Side-chain changes in a minibinder against a bacterial Transposase IS200-like domain-containing protein

Target sequence: MPKRRIILANNEIYHIYNKSVANEEIFGNKRNINFTLKLINYYRYPQKLRFSKFKILGSDARKTYWEGVLTKNPFVEIFAYSILPNHYHLLLKQLSDNGIRKFIANFQNSFAKYFNIKYDRRGSLFLNAFRGKRVDNDNILLHVSRYIHLNPVTSYLINLHELENEATTSFPIYMGKKYLEFVNPELIWGIMGSKEKYKKFVFDQEDYQKRLSIIKSFIQR

Starting binder sequence: HRMSRAEREDELEALISKLEVLLIAAADNDDPSDATKRAYSARVDALSEQALDLIYALLRNADDDEEDELDIAEAHVRDLKRDVKGFIRSR

Here is the predicted structure of the unmutated complex.
């Protein structure tokens, strides 16, 4: 029997995770990370043109096309991300029927085609099914967001003091140091009370370690 | 009077821009009438032919760098035509 598909409801918030087949480091350089962020921004909306066709349009045509896209209902609203060498995390809300599935399929398929052509590679790039877990309260939302933002630190890729400028996560947007069109920090800032309180929360490593087993159990369950 | 090289380059840019607008229009029209499909087909044929004629005229006196740029422009024009036709056919 085929495995049961995850049922994803509109207006609910989810932690989404997927990884490369065979732990291949598909996001191992800045160009591939930057391309992934462009795809996430692009495919959060329904699209008539593939990203590869959009990119080759002249500047005026791209602007006209994108203005039209912005009048449509997006598939998802994105609160946080981390993109590590062989996997990614997203914290997002579904805004339209099957929106998360469409968004993930579109950006993963586009990235896989890009990567396979660029590196003369064949075959699947991502595991067949992403993992999704519903985040159903504000406390879990805050802890999952911190887990996502700390991922490059806990994976020993950077030190904690580097996090405010770390392009592989959404944390610099939360600190007001960077802007990405698709990251909405307002919900989590509102729950936490301020940007400064959120920074303290993320940097409280003692509290993070205390809560970590609960959050990992929640995510992996 | 014959067009200067600069006038040909400006006209080519304008024709490519018109092809790109046509692609967006064809992509956005989910249920075109048969008359609209014929209009899109006729327009993409006319614009692409004019653009290719200008490209070939520019190639006659192109240096190596200009030739590379014009080869890219030719591929882009041909891709735009193919994509418009593809949307018409899929409707």
């Amino acid at each position: 029997m085929p495995k049961r598909r995850i049922i994803l409801a509109n207006n609910e918030i989810y932690h989404i995770y997927n990884k490369s087949v065979a732990n291949e480091e598909i996001f191992g350089n800045k160009r591939n990370i930057n391309f992934t962020l462009k795809l996430i921004n692009y495919y959060r909306y329904p699209q008539k043109l593939r990203f590869s066709k959009f990119k080759i349009l002249g500047s005026d045509a791209r602007k006209t096309y994108w203005e039209g896209v912005l009048t449509k209902n997006p598939f998802v609203e994105i609160f946080a991300y981390s993109i590590l060498p062989n996997h990614y995390h997203l914290l997002l809300k579904q805004l339209s029927d099957n929106g998360i599935r469409k968004f993930i399929a579109n950006f993963q398929n586009s990235f896989a085609k890009y990567f396979n052509i660029k590196y003369d590679r064949r075959g699947s790039l991502f595991l067949n099914a992403f993992r999704g877990k519903r985040v159903d309260n504000d406390n879990i939302l805050l802890h999952v967001s911190r887990y996502i933002h700390l991922n490059p630190v806990t994976s020993y890729l950077i030190n904690l003091h580097e996090l405010e400028n770390e392009a592989t996560t959404s944390f610099p947007i939360y600190m007001g140091k960077k802007y990405l069109e698709f990251v909405n920090p307002e919900l989590i800032w509102g729950i936490m009370g301020s940007k400064e309180k959120y920074k303290k929360f993320v940097f409280d490593q003692e509290d993070y370690q205390k809560r970590l087993s609960i959050i990992k159990s929640f995510i992996q369950r | 009077h014959r067009m200067s090289r600069a006038e040909r380059e400006d006209e080519l840019e304008a024709l490519i821009s018109k092809l790109e607008v046509l692609l967006i229009a064809a992509a956005d029209n989910d249920d075109p009438s048969d008359a609209t499909k014929r209009a899109y087909s006729a327009r993409v044929d006319a614009l692409s032919e004019q653009a290719l004629d200008l490209i070939y005229a520019l190639l006659r006196n192109a240096d190596d760098d200009e030739e590379d740029e014009l080869d890219i422009a030719e591929a882009h024009v041909r891709d735009l035509k193919r994509d418009v036709k593809g949307f018409i056919r899929s409707r």

All structures and outcomes below are computed, with designs compared by a predicted interface score, and none has been confirmed by experiment.

Step 1. I24K with D30Y is inferior by the score to the starting design, which remains the current lead. Binder Ile24, in helix 1, packs against target Ala61 and Tyr65, while the loop residue Asp30 forms a salt bridge with target Lys48. The variant has no reliable predicted pose, plausibly because it puts a charge on a nonpolar patch and removes an ion pair.

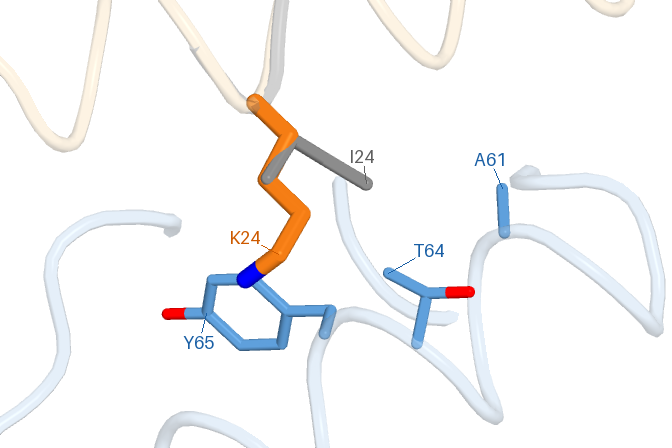
I24K is overlaid on the earlier design's pose near target Ala61, Thr64 and Tyr65, with the old side chain gray, the new one orange and target residues blue. Only one of the repeated predictions is pictured each time, with dashes for its possible hydrogen bonds; the text goes by what most predictions agree on, which may be fewer bonds.

Step 2. E20V and F87Y give an inferior score. Binder Glu20, in helix 1, lies against target Leu57 and Ala61 and hydrogen-bonds to the Gly58 backbone; Phe87, in helix 3, rests on target Leu49. No dependable placement emerges for the variant. The valine side chain cannot form that hydrogen bond, which may contribute.

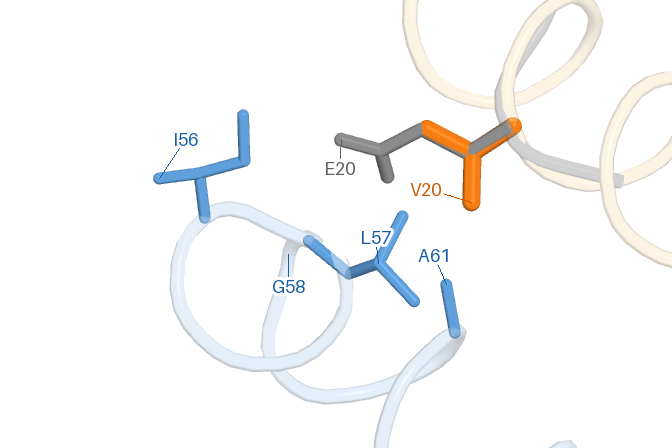
E20V is overlaid on the earlier pose beside target Ile56, Leu57, Gly58 and Ala61.

Step 3. Combining L23I and D83Q yields an inferior design. Binder Leu23, in helix 1, contacts target Leu49, and Asp83, in helix 3, packs and pairs its charge with target Lys53. Neutral glutamine cannot keep that salt bridge, and isoleucine branches closer to the backbone than leucine. Either could explain why the binder's position becomes uncertain.

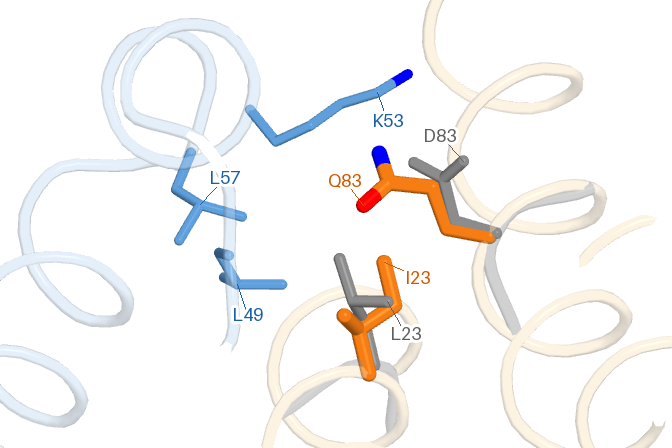
L23I and D83Q are shown on the earlier pose with target Leu49, Lys53 and Leu57.

Step 4. The pair L23V and I24Y is inferior by the score. Valine shortens the binder's reach toward target Leu49, while tyrosine brings a large ring to where Ile24 meets target Ala61 and Tyr65. A poorer fit is a reasonable inference, although the prediction settles on no clear pose.

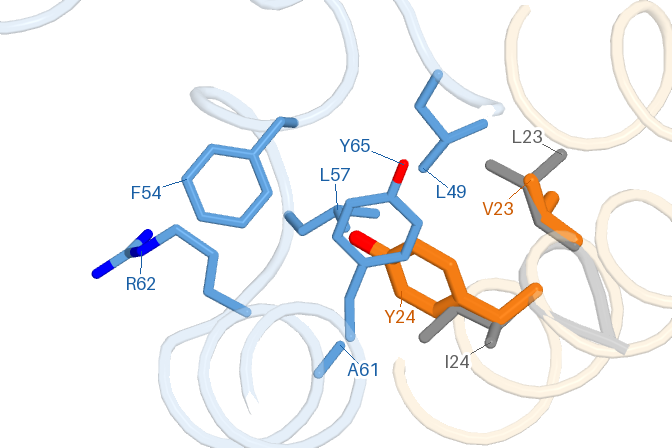
I24Y and L23V are placed on the earlier pose among target Leu49, Leu57, Ala61 and Tyr65.

Step 5. With E20R and D30K, the score is inferior and the docking unresolved. Both changes turn a binder acid into a base. Lys30 would face its former salt-bridge partner, target Lys48, with a like charge, and Arg20 is unlikely to reproduce glutamate's hydrogen bond to target Gly58.

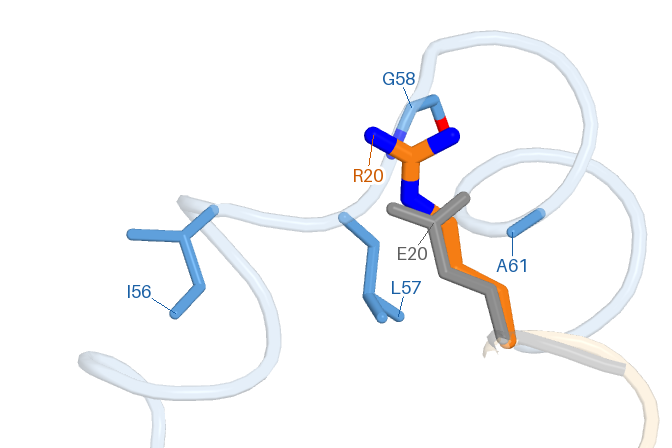
E20R is superimposed on the earlier pose near target Ile56, Leu57, Gly58 and Ala61.

Step 6. E20M together with H76Y proves inferior, without a trustworthy pose. Methionine could in principle preserve the packing of binder Glu20 on target Leu57 and Ala61, but it lacks the carboxylate that bonds to Gly58. The other change enlarges the ring of binder His76, which sits in helix 3 against target Ile56.

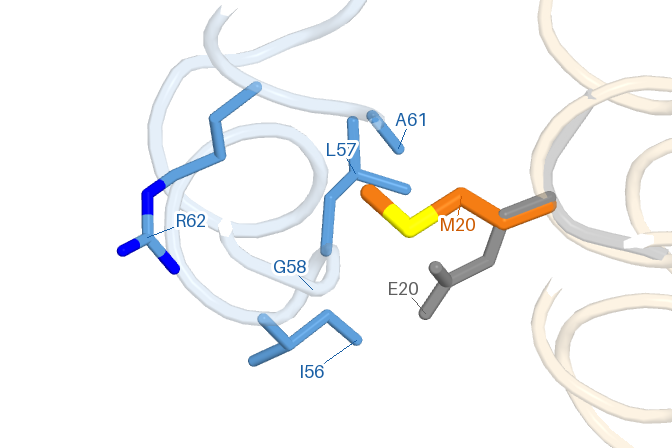
E20M appears on the earlier pose with target Ile56, Leu57, Gly58, Ala61 and Arg62.

Step 7. D28L with H76Y is far superior by the score and becomes the current lead. Binder Asp28, in helix 1, only grazes target Lys48 and Lys72, whereas Leu28 packs on Tyr65 and Gly68 of a target helix. Glycine's lack of a side chain probably leaves room for leucine. Tyr76 keeps the contact with target Ile56, binder Ile24 adds target Thr64, and Phe87 adds target Lys48. The new packing points toward Leu28, but neither change is tested alone.

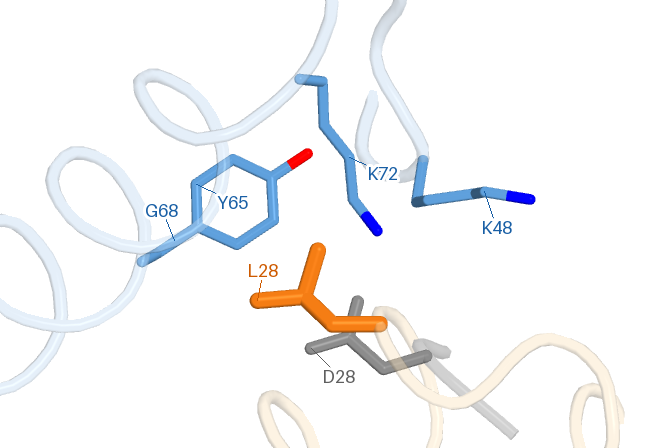
D28L is shown with target Lys48, Tyr65, Gly68 and Lys72.

Step 8. Against this new lead, L23F and D30E are far inferior, and no convincing pose is found. Binder Leu23 now only brushes target Leu57, and phenylalanine may be too bulky there. Glu30 keeps the charge with which Asp30 pairs with target Lys48, but holds it farther out. Preserving charge is not enough in this combination.

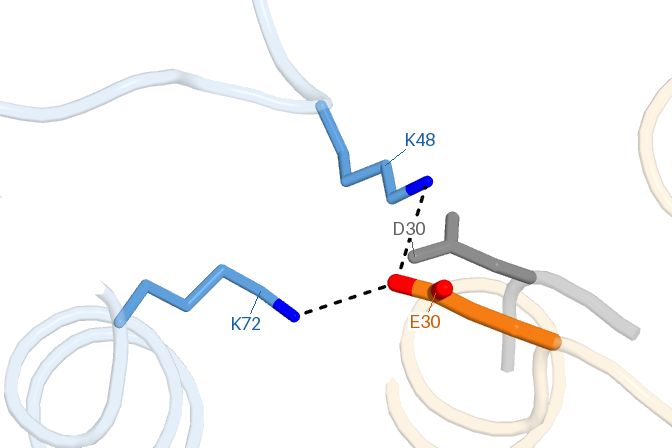
D30E is drawn beside target Lys48 and Lys72.

Step 9. E20W plus D79Y scores as far inferior. Tryptophan replaces the binder glutamate that packs on target Leu57 and Ala61 and bonds to Gly58. Asp79, in binder helix 3, has no stable target contact to lose. That makes position 20 the likelier cause, though the variant's pose is too uncertain to check this.

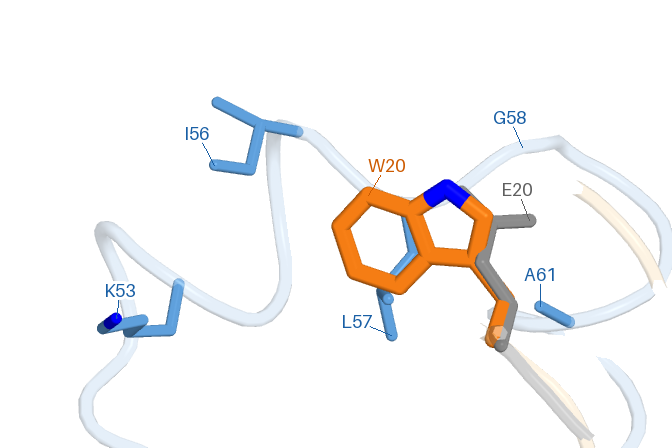
E20W is laid over the earlier pose near target Lys53, Ile56, Leu57, Gly58 and Ala61.

Step 10. Introducing E20F and R91Y leaves the design far inferior and without a well-defined placement. Binder Arg91, in the terminal loop, lies close to the like charge of target Lys48, so a neutral residue might relieve repulsion. Any such benefit is apparently outweighed, perhaps because Phe20 gives up the hydrogen bond to target Gly58.

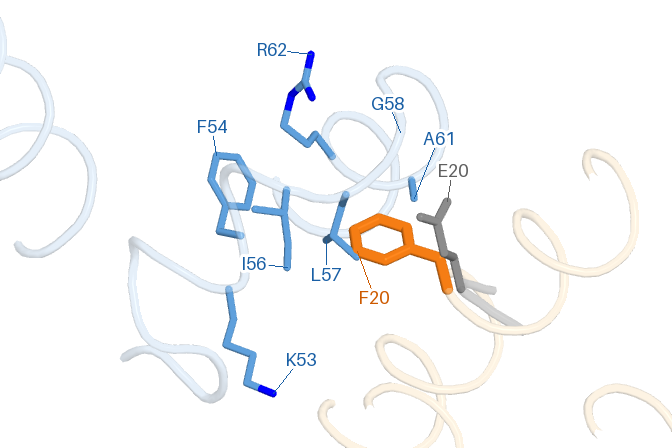
E20F is overlaid on the earlier pose, with target residues including Ile56, Leu57, Gly58 and Ala61.

Step 11. L28M and D83W are far inferior by the score. Methionine is a more flexible substitute for the binder leucine on target Tyr65 and Gly68, and tryptophan removes the salt bridge from binder Asp83 to target Lys53. As in step 3, losing that acid coincides with an unreliable pose.

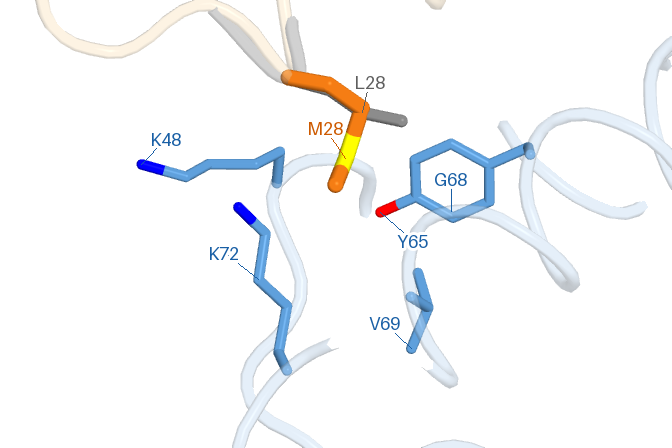
L28M is set on the earlier pose beside target Lys48, Tyr65, Gly68, Val69 and Lys72.

Step 12. A27L paired with F87Y gives a far inferior result. In binder helix 1, Ala27 hardly reaches target Lys48, while Leu27 packs on Lys48, Leu49 and Tyr65 and makes a backbone hydrogen bond to Lys48. However, Tyr87 only skims Leu49, where Phe87 packs on both Lys48 and Leu49. Binder Glu20 also loses target Ala61, and Leu28 loses Gly68. The local gain seems to come at the expense of the wider fit.

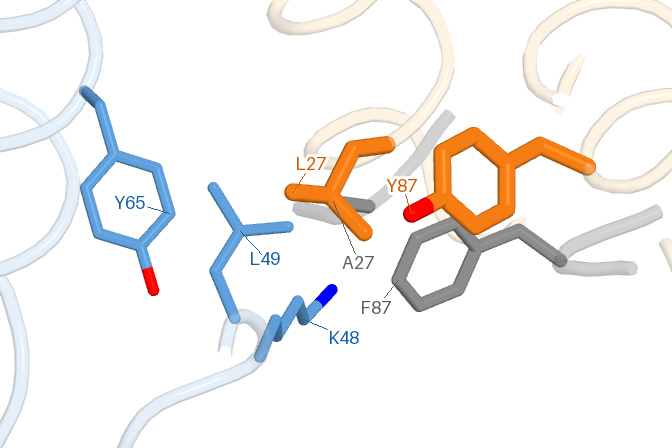
A27L and F87Y are shown with target Lys48, Leu49 and Tyr65.

Step 13. Y76R with F87L is superior by the score, and both changes enter the current lead. Binder Arg76 still packs on target Ile56, presumably through its aliphatic stem, and Leu87 keeps target Lys48 but not Leu49. In helix 1, Ile24 gains target Leu57, and Leu28 gains Val69 and a backbone hydrogen bond to Lys72. Binder Glu20 loses Ala61, and Asp30 moves its salt bridge from Lys48 to Lys72. The benefit may come from a small repositioning of the binder, which cannot be assigned to either change.

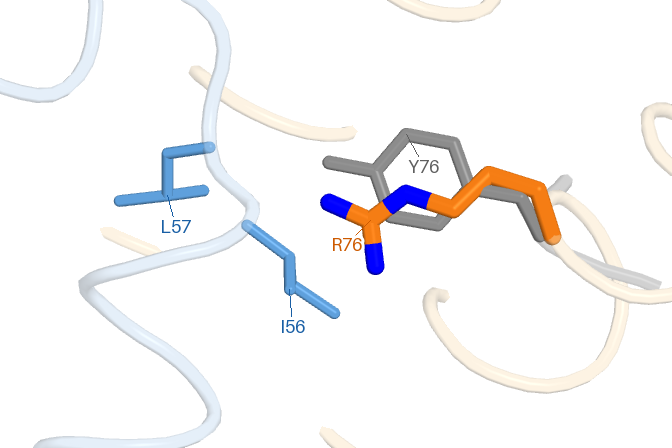
Y76R is drawn next to target Ile56 and Leu57.

Step 14. The combination of E20P and D30G is far inferior, with no credible pose. Binder Glu20 packs on target Leu57 and bonds to Gly58, while Asp30 has a backbone hydrogen bond to target Lys48 alongside its salt bridge with Lys72. Both carboxylates disappear. Proline may also distort helix 1, and glycine may loosen the loop.

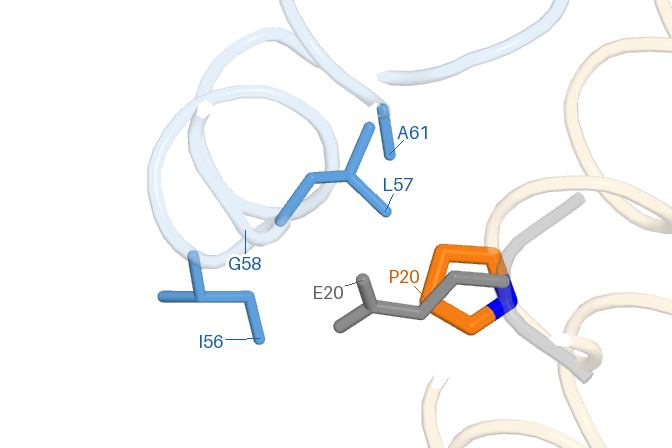
E20P is superimposed on the earlier pose with target Ile56, Leu57, Gly58 and Ala61.

Step 15. For A27V and L28A, the score is far inferior and the binding mode uncertain. Alanine is probably too short to replace binder Leu28 across target Tyr65, Gly68 and Val69. Valine, which is less favorable in helices, adds bulk where binder Ala27 lightly touches target Lys48, Leu49 and Tyr65.

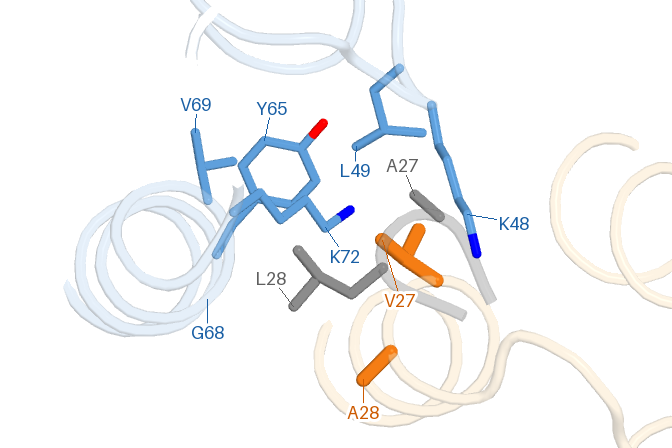
A27V and L28A are shown among target Lys48, Leu49, Tyr65, Gly68, Val69 and Lys72.

Step 16. N29H with D30P comes out far inferior. In the binder loop, His29 retains the backbone hydrogen bond that Asn29 makes to target Lys48. Pro30, with neither a backbone NH nor a charge, loses both the hydrogen bond to Lys48 and the salt bridge with target Lys72, keeping only marginal contact with Lys48. These losses suggest that position 30 is mainly responsible.

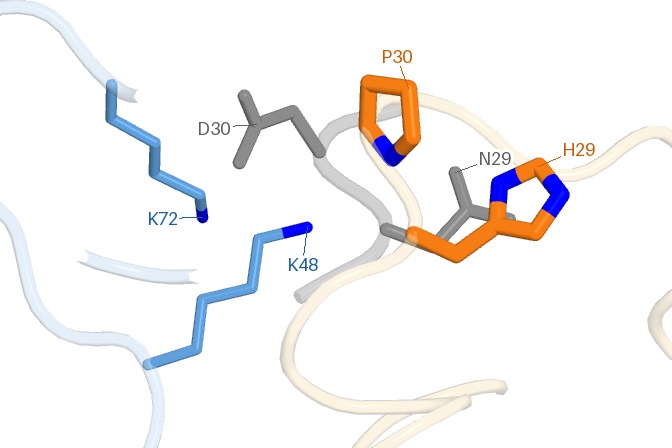
D30P and N29H appear beside target Lys48 and Lys72.

Step 17. L23I and L28D make the design far inferior by the score, and its pose cannot be assigned with confidence. Returning binder position 28 to aspartate puts a short, charged group where leucine covers target Tyr65, Gly68 and Val69. This fits a preference for nonpolar packing there, although Ile23 may also disturb the contact with target Leu49.

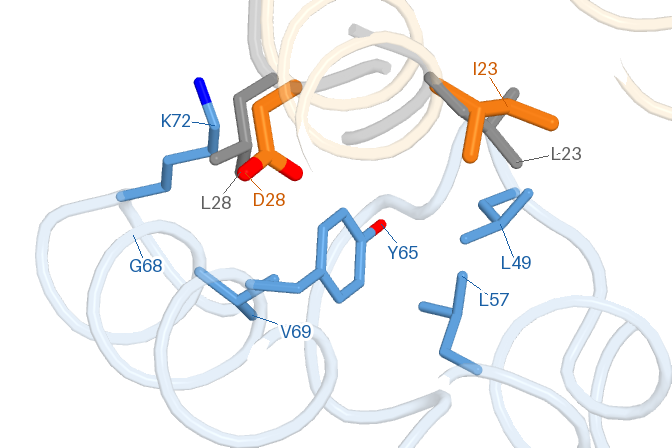
L28D and L23I are overlaid on the earlier pose near target Leu49, Leu57, Tyr65, Gly68, Val69 and Lys72.

Step 18. V21L with I24V is superior by the score and is carried forward. Binder Val21, in helix 1, has no consistent target contact, whereas Leu21 reaches target Ala61 and Thr64. The smaller Val24 gives up target Leu57 but keeps Ala61, Thr64 and Tyr65, and binder Ala27 now packs on Leu49 and Tyr65. Lengthening one side chain while trimming the other plausibly lets the helices fit more closely.

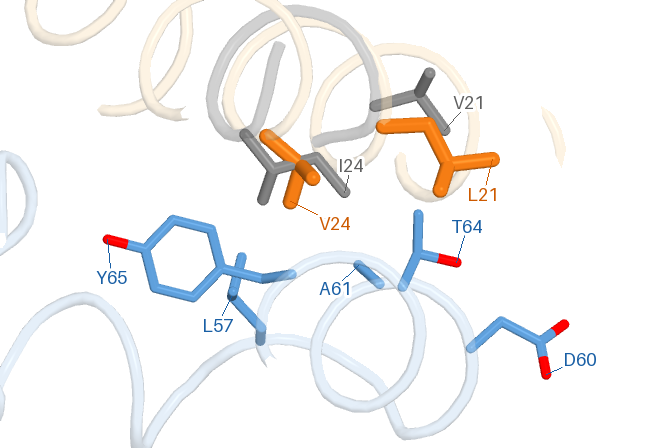
I24V and V21L are shown with target Leu57, Asp60, Ala61, Thr64 and Tyr65.

The step 18 design is the best overall, carrying V21L, I24V, D28L, H76R and F87L relative to the start. It is far superior to the starting design by the score, and its interface is predicted with confidence.

Final binder sequence: HRMSRAEREDELEALISKLELLLVAAALNDDPSDATKRAYSARVDALSEQALDLIYALLRNADDDEEDELDIAEARVRDLKRDVKGLIRSR

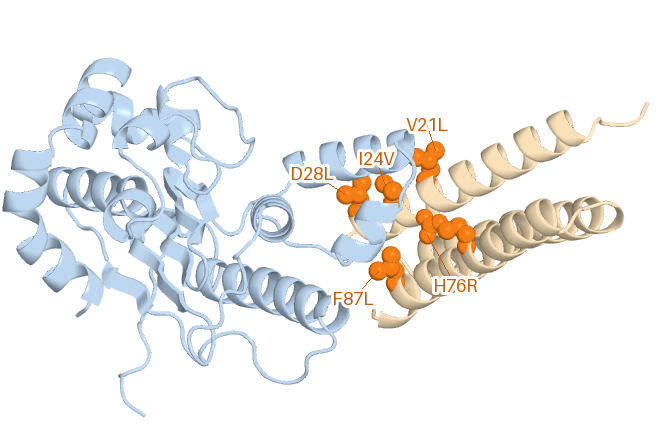
The whole final complex is shown with the target pale blue, the binder pale orange and the side chains that differ from the start as orange spheres.

The predictions favor a row of small to medium aliphatic side chains on binder helix 1. Leu21 and Val24 cover target Ala61 and Thr64, with Val24 also meeting Tyr65. Leu23 meets Leu49, Ala27 fits against Leu49 and Tyr65, and Leu28 spans Tyr65, Gly68 and Val69. On binder helix 3, arginine at 76 packs on target Ile56 and leucine at 87 on Lys48.

Three binder acids appear worth keeping: Glu20 for the backbone of target Gly58, Asp30 for Lys72 and Asp83 for Lys53. The loop at binder positions 29 and 30 also supplies backbone hydrogen bonds to target Lys48. Every variant replacing one of these acids or Leu23 is inferior, though each carries a second change, so individual preferences remain inferences.

With that caveat, the predictions disfavor lysine or tyrosine at binder position 24, enlarging Ala27, shortening or charging Leu28, tyrosine at 87 and proline at 20 or 30. They favor closely fitted nonpolar packing on the target helix from Ala61 to Val69, flanked by polar contacts to its lysines and exposed backbone.